# Minibinder design against a Pseudonocardiales condensation domain protein

The target is a condensation domain-containing protein from a Pseudonocardiales bacterium.

Target sequence: MSGDPGNAHGLGDTHRQFKGDGMSNNQYRSLPLTAAQTGMWFAQQLDPSNPSYKAVEYIELRGPVDLKLIEAALRQTVADTDALRLHVQADDEHVWQNVEGFVDWLLPMMDLRDAADPWTRAQEWMRADLSRPFDLTRGPMFTLTVLQLAADHFLLHCSAHHLTMDGFGFSLFVRRVSQVYTC

Starting binder sequence: MRERRFVPSPLAIVFYFDPDDGNVVLRLVDPADVNETRSKNSIVIIIYSLAEDDDDAAPPAPEFFEELLRRLR

The two are predicted to dock like this:
């Protein structure tokens, strides 16, 4: 374990904290925000419902997709990517980020196959999602949702706060899917 | 406030996989040609990114796809 809890001066040191009274442990590291993250944090606080700080992408998948493999790849990506496991903590004088060792998240599945126009219904849902804020102090600052349009036609929707932009993108997902299918 | 819209990638990614040995071949194809390149052993991927408006809509950067292909090879 690098980093000493009493060492306030360590370069590259990781400060670990535990939550809970022994019923569950989720270790995390505390880090300063970068200058860009700090500006983004305060801009969001001035306008809490402003959706401009969401980054949204979706992936259209056509073919014999195995959703269990997709979920496994996504969970590995989150586990491997510190920026997807952060939350912000603030007090009266300081703001910083905590990178959690584990985050609990769900992969909801929306079955749109019975809709008259599944594509349009999916677009409507994704546009409505733009207005849903993240709780930056609780996390996770991302959501992933699968929308099924037909037997072999899916959309994988990813929404994330700009505070995490270095950590999530379709490149990590595509890489992980390739690795899973070659095992 | 500007209305943002989803912009598709200019190319589709097609994964061809061999179910016998698990090898994966990845190709970039024009989305118009996807039906001609599909098979039961392939998955087609098109990536959509949120853009700020129609005049300023930007597809995902081409260098991103090139980097992805490098990492997968």
């Amino acid at each position: 374990m690098s980093g000493d809890p009493g060492n306030a001066h360590g370069l590259g040191d990781t400060h670990r904290q535990f939550k809970g009274d022994g019923m569950s442990n989720n270790q995390y590291r505390s880090l300063p925000l970068t200058a860009a993250q700090t500006g983004m944090w305060f801009a969001q606080q001035l306008d809490p419902s402003n959706p401009s700080y969401k980054a949204v992408e979706y992936i259209e998948l056509r073919g014999p997709v195995d959703l269990k493999l997709i979920e496994a790849a996504l969970r590995q990506t989150v586990a491997d990517t510190d920026a997807l496991r952060l939350h912000v903590q603030a007090d009266d004088e300081h703001v910083w980020q905590n990178v959690e060792g584990f985050v609990d998240w769900l992969l909801p599945m929306m079955d749109l196959r019975d809709a008259a126009d599944p594509w349009t219904r999916a677009q409507e849902w994704m546009r409505a999602d733009l207005s849903r804020p993240f709780d930056l102090t609780r996390g996770p600052m991302f959501t992933l949702t699968v929308l099924q349009l037909a037997a072999d036609h899916f959309l994988l929707h990813c929404s994330a706060h700009h505070l995490t932009m270095d950590g999530f993108g379709f490149s990590l997902f595509v890489r992980r899917v390739s690795q899973v299918y070659t095992c | 406030m500007r209305e943002r819209r989803f912009v598709p990638s200019p190319l589709a990614i097609v994964f061809y996989f061999d179910p016998d040995d698990g090898n994966v071949v990845l190709r970039l194809v024009d989305p118009a040609d996807v039906n001609e390149t599909r098979s039961k052993n392939s998955i087609v991927i098109i990536i959509y990114s949120l853009a700020e408006d129609d005049d300023d809509a930007a597809p995902p950067a081409p260098e991103f796809f090139e980097e992805l292909l490098r990492r997968l090879r």

Every structure and every effect on binding described here is a computed prediction, not a measurement.

## The binder's sheet and the target's edge strand

The first candidate changes binder phenylalanine 6 to aspartate. In strand 1, Phe6 rests against the target's Val56, Tyr58 and Met126. The predicted effect is strongly negative, and the starting design remains the current lead. No reliable bound arrangement emerges, probably because a short, charged side chain is costly to bury on this largely nonpolar patch.

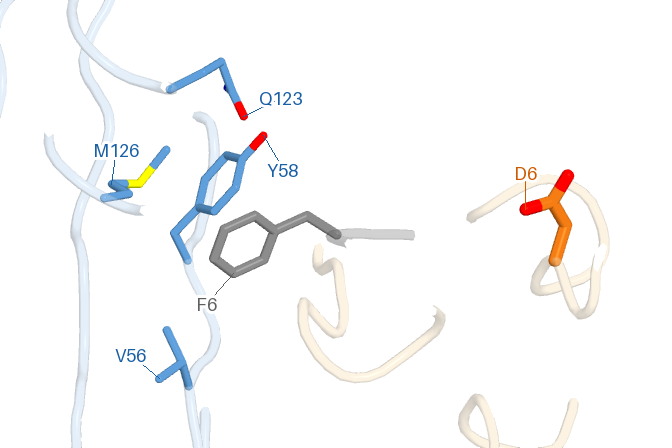
Phenylalanine 6 to aspartate, overlaid on the earlier pose, with the old side chain in gray, the new one in orange and target Val56, Tyr58, Gln123 and Met126 in blue. Only one of the repeated predictions is pictured each time, with dashes for its possible hydrogen bonds; the text follows the consensus of the predictions, so the two can differ.

Next, binder strand 4 takes isoleucine 45 to tryptophan and isoleucine 46 to asparagine. Ile45 touches target Leu61, while Ile46 pairs its backbone with that of target Glu60. The candidate scores far below the current lead and cannot be placed with confidence. Tryptophan may be too bulky here, and asparagine favors strands less than isoleucine does, so either could be responsible.

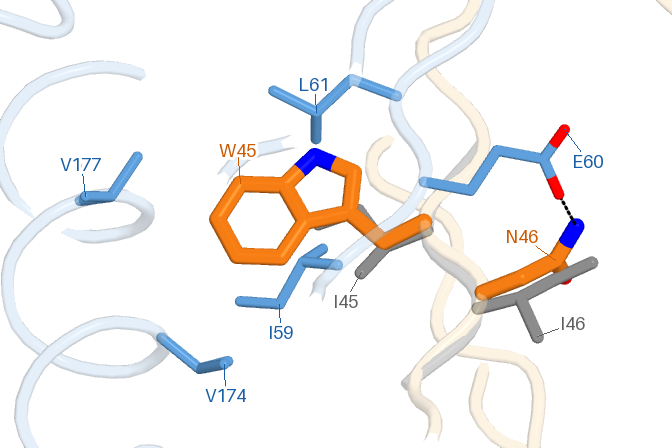
Isoleucine 45 to tryptophan and isoleucine 46 to asparagine, beside target Ile59, Glu60, Leu61, Val174 and Val177.

Another candidate combines phenylalanine 17 to leucine with serine 49 to asparagine. Binder Phe17, in strand 2, has no consistent target contact, whereas Ser49, in strand 4, touches and hydrogen-bonds to target Glu57. The ranking is essentially unchanged, so neither substitution is kept. Asn49 stays against Glu57 without the hydrogen bond, and binder Ile47 leaves target Phe170. Gains elsewhere, including a salt bridge from binder Glu67 to target Arg175, may compensate.

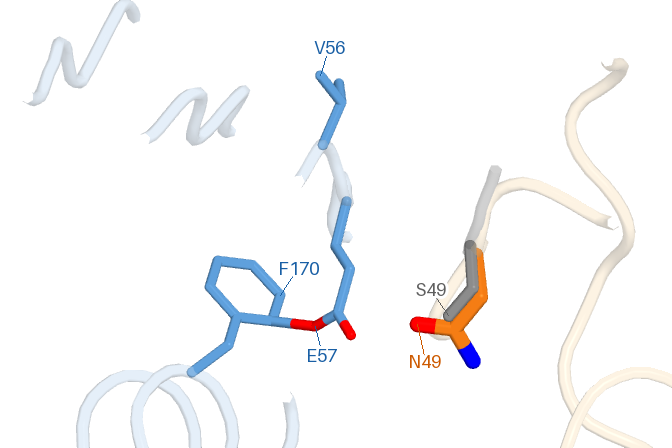
Serine 49 to asparagine, near target Val56, Glu57 and Phe170.

Isoleucine 45 to methionine, isoleucine 47 to leucine and tyrosine 48 to glycine, all in strand 4, come next, with aspartate 55 to glutamate in a loop that makes no steady contact. Binder Ile45 and Ile47 touch target Leu61 and Phe170, respectively. Binder Tyr48 lies against target Tyr58, Glu60 and Trp119, hydrogen-bonds to Glu60 and pairs backbones with Tyr58. This candidate ranks lower and is dropped. Met45 and Leu47 both gain contact with target Ile59 and Val174, but Gly48 retains only the backbone bond, and hydrogen bonds from binder Arg4 and Ser49 disappear. These losses may outweigh the added packing, though no one substitution can be blamed.

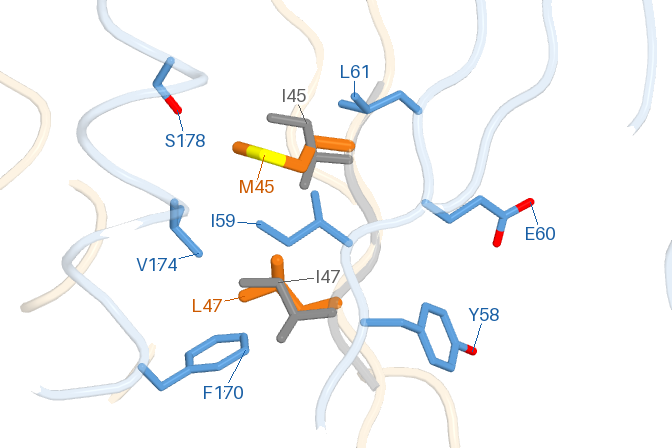
Isoleucine 45 to methionine and isoleucine 47 to leucine, among target Ile59, Leu61, Phe170 and Val174.

A related candidate repeats isoleucine 45 to methionine, isoleucine 47 to leucine and tyrosine 48 to glycine, now with isoleucine 46 to threonine. The original stretch pairs with target Tyr58 and Glu60 and also touches target Leu61, Trp119 and Phe170. The set is predicted to destabilize the complex severely, leaving no dependable pose. Comparison with the preceding candidate suggests that Thr46 further weakens an already altered strand, although the two also differ at position 55.

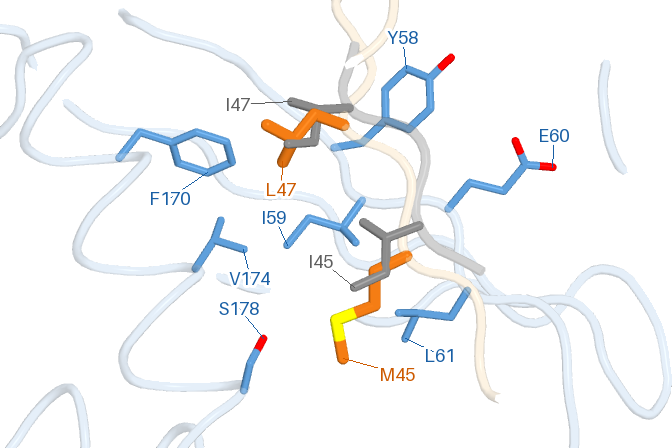
Isoleucine 45 to methionine and isoleucine 47 to leucine, with target Tyr58 through Leu61, Phe170, Val174 and Ser178.

Valine 24 to asparagine is then paired with tyrosine 48 to phenylalanine. Binder Val24, in strand 3, grazes target Tyr181 and Thr182, and Tyr48 sits against target Tyr58, Glu60 and Trp119. The pair scores below the current lead. Asn24 settles against Thr182, while Phe48 loses the Trp119 contact and, lacking a hydroxyl, the hydrogen bond to Glu60. A ring with no polar partner for that carboxylate may fit poorly, but Asn24 could also contribute.

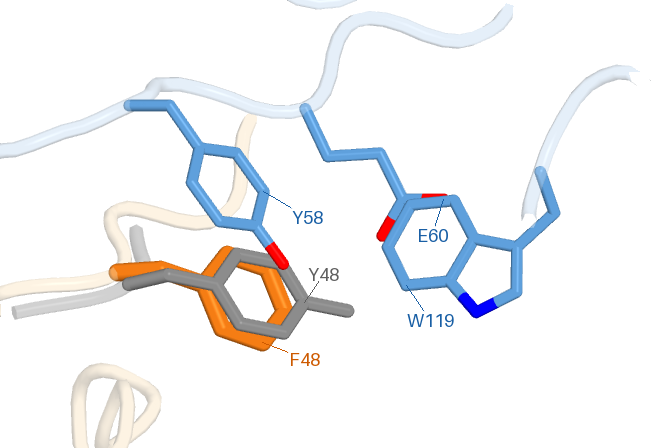
Tyrosine 48 to phenylalanine, beside target Tyr58, Glu60 and Trp119.

The next candidate carries glycine 22 to serine, arginine 38 to glutamate, isoleucine 43 to glycine and valine 44 to aspartate. Binder Gly22, in strand 3, brushes target Tyr181, and loop residue Arg38 brushes target Arg62, Gly63 and Asp152. In strand 4, Ile43 nestles among target Pro64, Val65 and Tyr181, and Val44 bonds to the Arg62 backbone. The result ranks far lower, with no trustworthy placement. Glycine and aspartate are poor strand formers, so lost packing and a frayed strand are plausible causes.

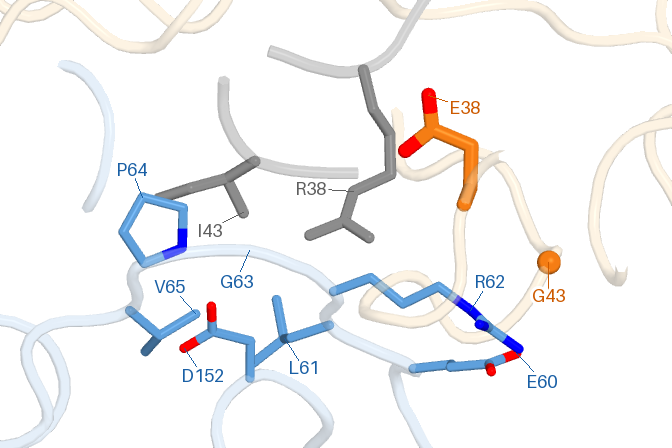
Isoleucine 43 to glycine and arginine 38 to glutamate, overlaid on the earlier pose, with target Glu60 through Val65 and Asp152.

## Binder strands 1 and 4 and helix 2

Proline 8 to lysine alters a strand 1 residue with no persistent target contact. The predicted effect is positive, and this candidate becomes the current lead. Lys8 finds no steady partner either. Binder Leu68 and Leu72 gain contact with target Arg175 and Gln179, while some packing against target Phe170 and Trp119 is lost. The contacts do not clearly explain the gain; removing proline may let the strand adopt a more regular backbone.

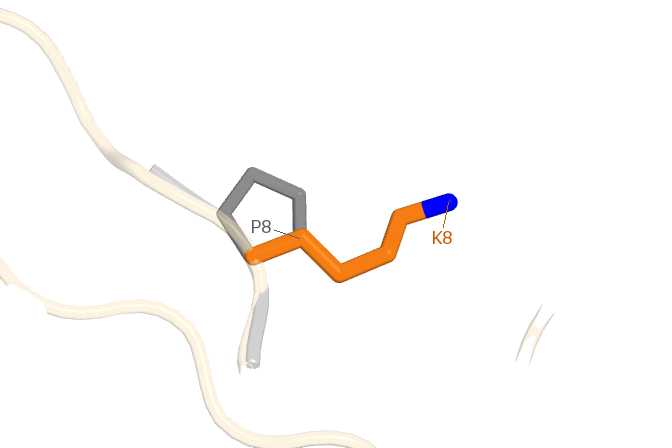
Proline 8 to lysine, with no target residue near enough to draw.

On this background come arginine 4 to glutamine and tyrosine 48 to leucine. Binder Arg4, in strand 1, hydrogen-bonds to the backbone of target Pro51 and, through its own backbone, to target Arg127. Tyr48 engages target Tyr58 and Glu60. The candidate falls far below the current lead, and its pose is uncertain. Glutamine lacks arginine's reach and charge, and leucine offers Glu60 no side-chain hydrogen bond, so both may matter.

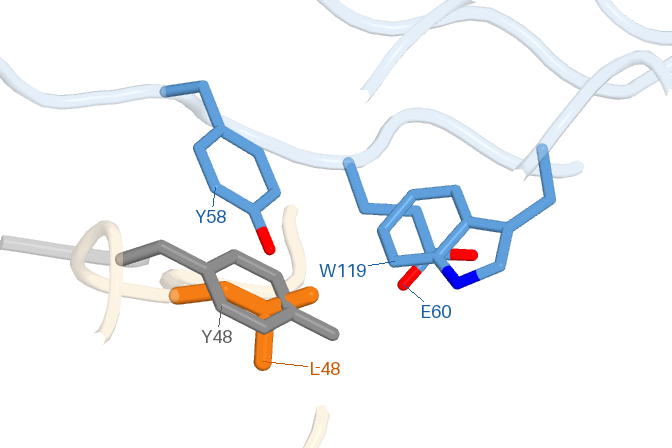
Tyrosine 48 to leucine, near target Tyr58, Glu60 and Trp119.

Isoleucine 45 to methionine is now tested alone, at the binder position touching target Leu61. The predicted effect is neutral, and isoleucine stays. Met45 additionally reaches target Ile59 and Val174. The site appears to accept a flexible hydrophobic chain, but extra contacts need not improve predicted binding.

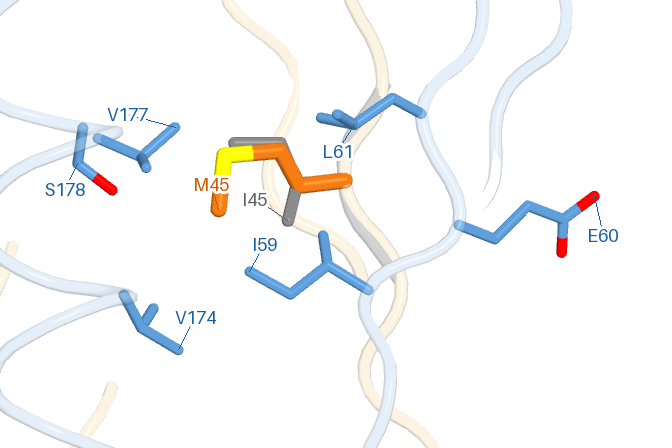
Isoleucine 45 to methionine, among target Ile59, Leu61, Val174, Val177 and Ser178.

Tyrosine 48 to glycine is next combined with arginine 71 to glutamate. Binder Tyr48 contacts target Tyr58 and Glu60, while Arg71, in helix 2, lies near the similarly charged target Arg175. Together they are predicted to stabilize the complex, and both enter the current lead. Glu71 forms a salt bridge with Arg175, Gly48 keeps the backbone bond to Tyr58, and binder Phe6 shifts toward target Gln123 and Met126. Turning repulsion into attraction is the likeliest benefit, since earlier candidates with Gly48 rank lower, but neither substitution is tested alone.

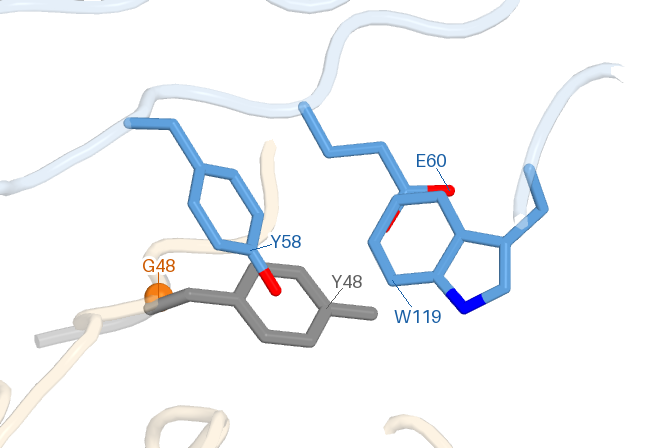
Tyrosine 48 to glycine, beside target Tyr58, Glu60 and Trp119.

Valine 44 to asparagine and leucine 50 to tryptophan alter opposite ends of strand 4. Binder Val44 touches and pairs backbones with target Arg62; Leu50 does the same with target Val56 and also meets target Arg127. A large negative effect is predicted, and no convincing complex emerges. Asparagine may loosen the strand pairing, and tryptophan may crowd the space that leucine fills.

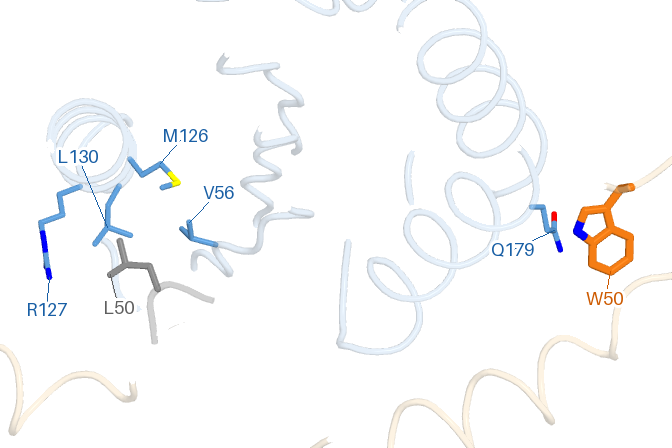
Leucine 50 to tryptophan, overlaid on the earlier pose, with target Val56, Met126, Arg127 and Leu130.

## Around target Arg62 and the Arg175 helix

One candidate combines glutamate 3 to aspartate, phenylalanine 15 to leucine, asparagine 35 to leucine and arginine 38 to leucine. Binder loop residue Glu3 has no steady partner in the current lead, and Phe15, in strand 2, covers target Ser178, Tyr181 and Thr182. Asn35, in helix 1, and Arg38 both skim target Arg62. The candidate ranks about level and is not adopted. Leu15 keeps only Tyr181, while Leu38 lies against Arg62, so a loss and a gain may cancel.

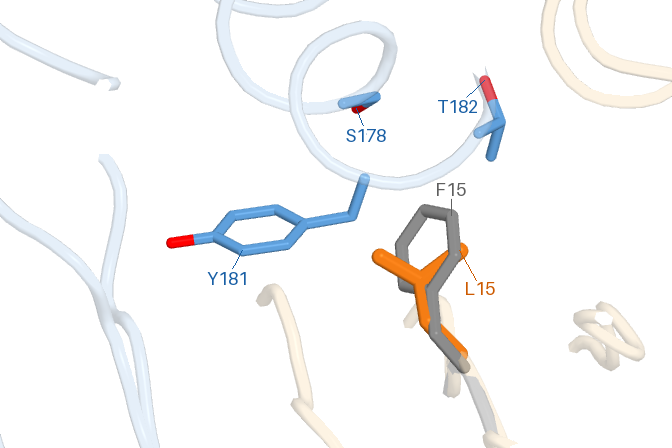
Phenylalanine 15 to leucine, near target Ser178, Tyr181 and Thr182.

Another brings asparagine 35 to aspartate, arginine 38 to leucine, serine 39 to glycine and serine 42 to valine. Binder Asn35, Arg38 and Ser42 make only glancing contact around target Arg62, and loop residue Ser39 has no steady contact. This set scores above the current lead and replaces it. Asp35 forms a salt bridge with Arg62, Leu38 rests against that arginine, and Gly39 and Val42 touch the target only lightly. Better charge pairing is a plausible cause, perhaps helped by valine's preference for strands, though the contributions cannot be separated.

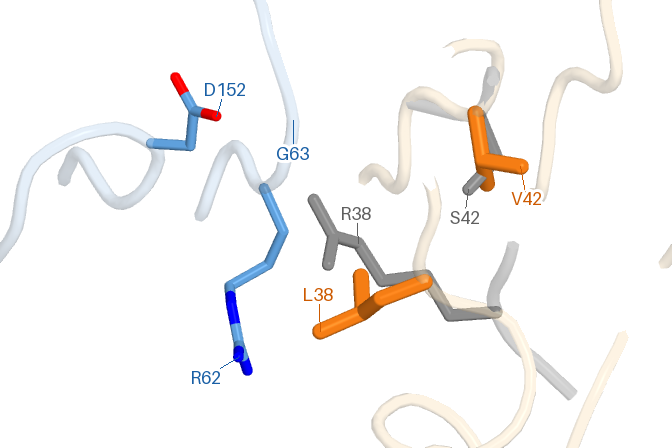
Arginine 38 to leucine and serine 42 to valine, with target Arg62, Gly63 and Asp152.

Phenylalanine 15 to leucine is also tried with leucine 68 to arginine. Binder Phe15 covers target Ser178, Tyr181 and Thr182, and Leu68, in helix 2, leans on target Arg175. The pair is predicted to destabilize the complex and is not kept. Leu15 only grazes Thr182, and Arg68 still touches Arg175 but brings a positive charge beside it. Repulsion is the likelier cause, since Leu15 is tolerated in an earlier combination, though reduced packing may add to it.

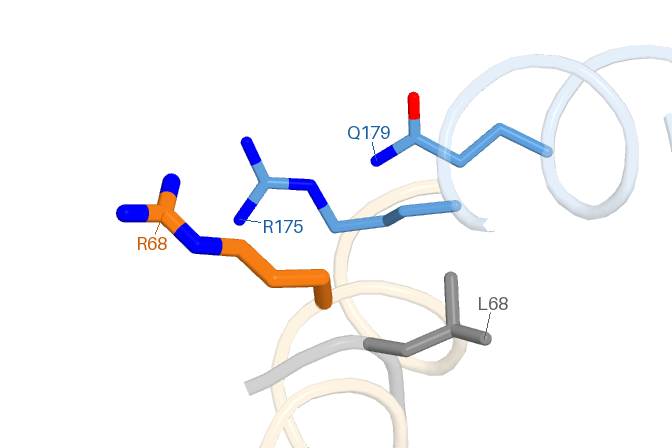
Leucine 68 to arginine, with the old binder overlaid on the new pose, beside target Arg175 and Gln179.

## The whole interface

The best design carries Lys8, Asp35, Leu38, Gly39, Val42, Gly48 and Glu71. It ranks far higher than the start, and its interface is confidently predicted.

Final binder sequence: MRERRFVKSPLAIVFYFDPDDGNVVLRLVDPADVDETLGKNVIVIIIGSLAEDDDDAAPPAPEFFEELLRELR

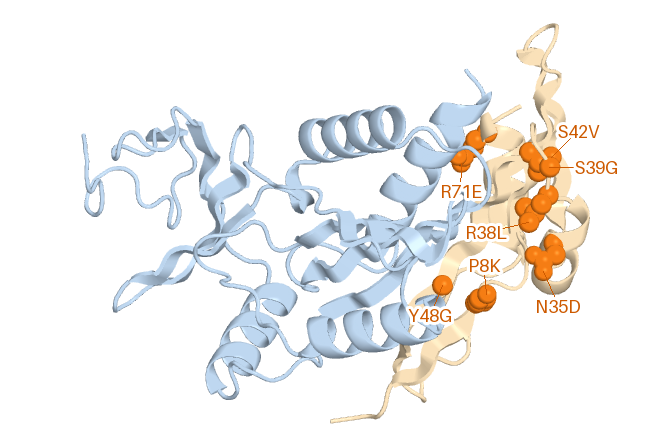
The final complex, with the target in pale blue, the binder in pale orange and side chains that differ from the start as orange spheres.

The predictions favor a binder strand whose positions 44, 46, 48 and 50 pair backbones with target Arg62, Glu60, Tyr58 and Val56. Medium-sized hydrophobic side chains suit binder positions 43 to 47 and 50, while position 48 can do without a side chain, at least alongside Glu71. Around this strand, the favored binder keeps Arg4 for hydrogen bonds, Phe6 against target Met126, and hydrophobic residues at 15 and 68. Lysine is preferred to proline at 8, and in the final model it reaches target Glu60 and Trp119.

The predictions also favor acidic residues at binder positions 35 and 71, facing target Arg62 and Arg175. They disfavor aspartate at 6 and, judging from combined substitutions, positive charge near Arg175, tryptophan at 45 or 50, and glycine or polar replacements in the stretch formed by 43, 44 and 46.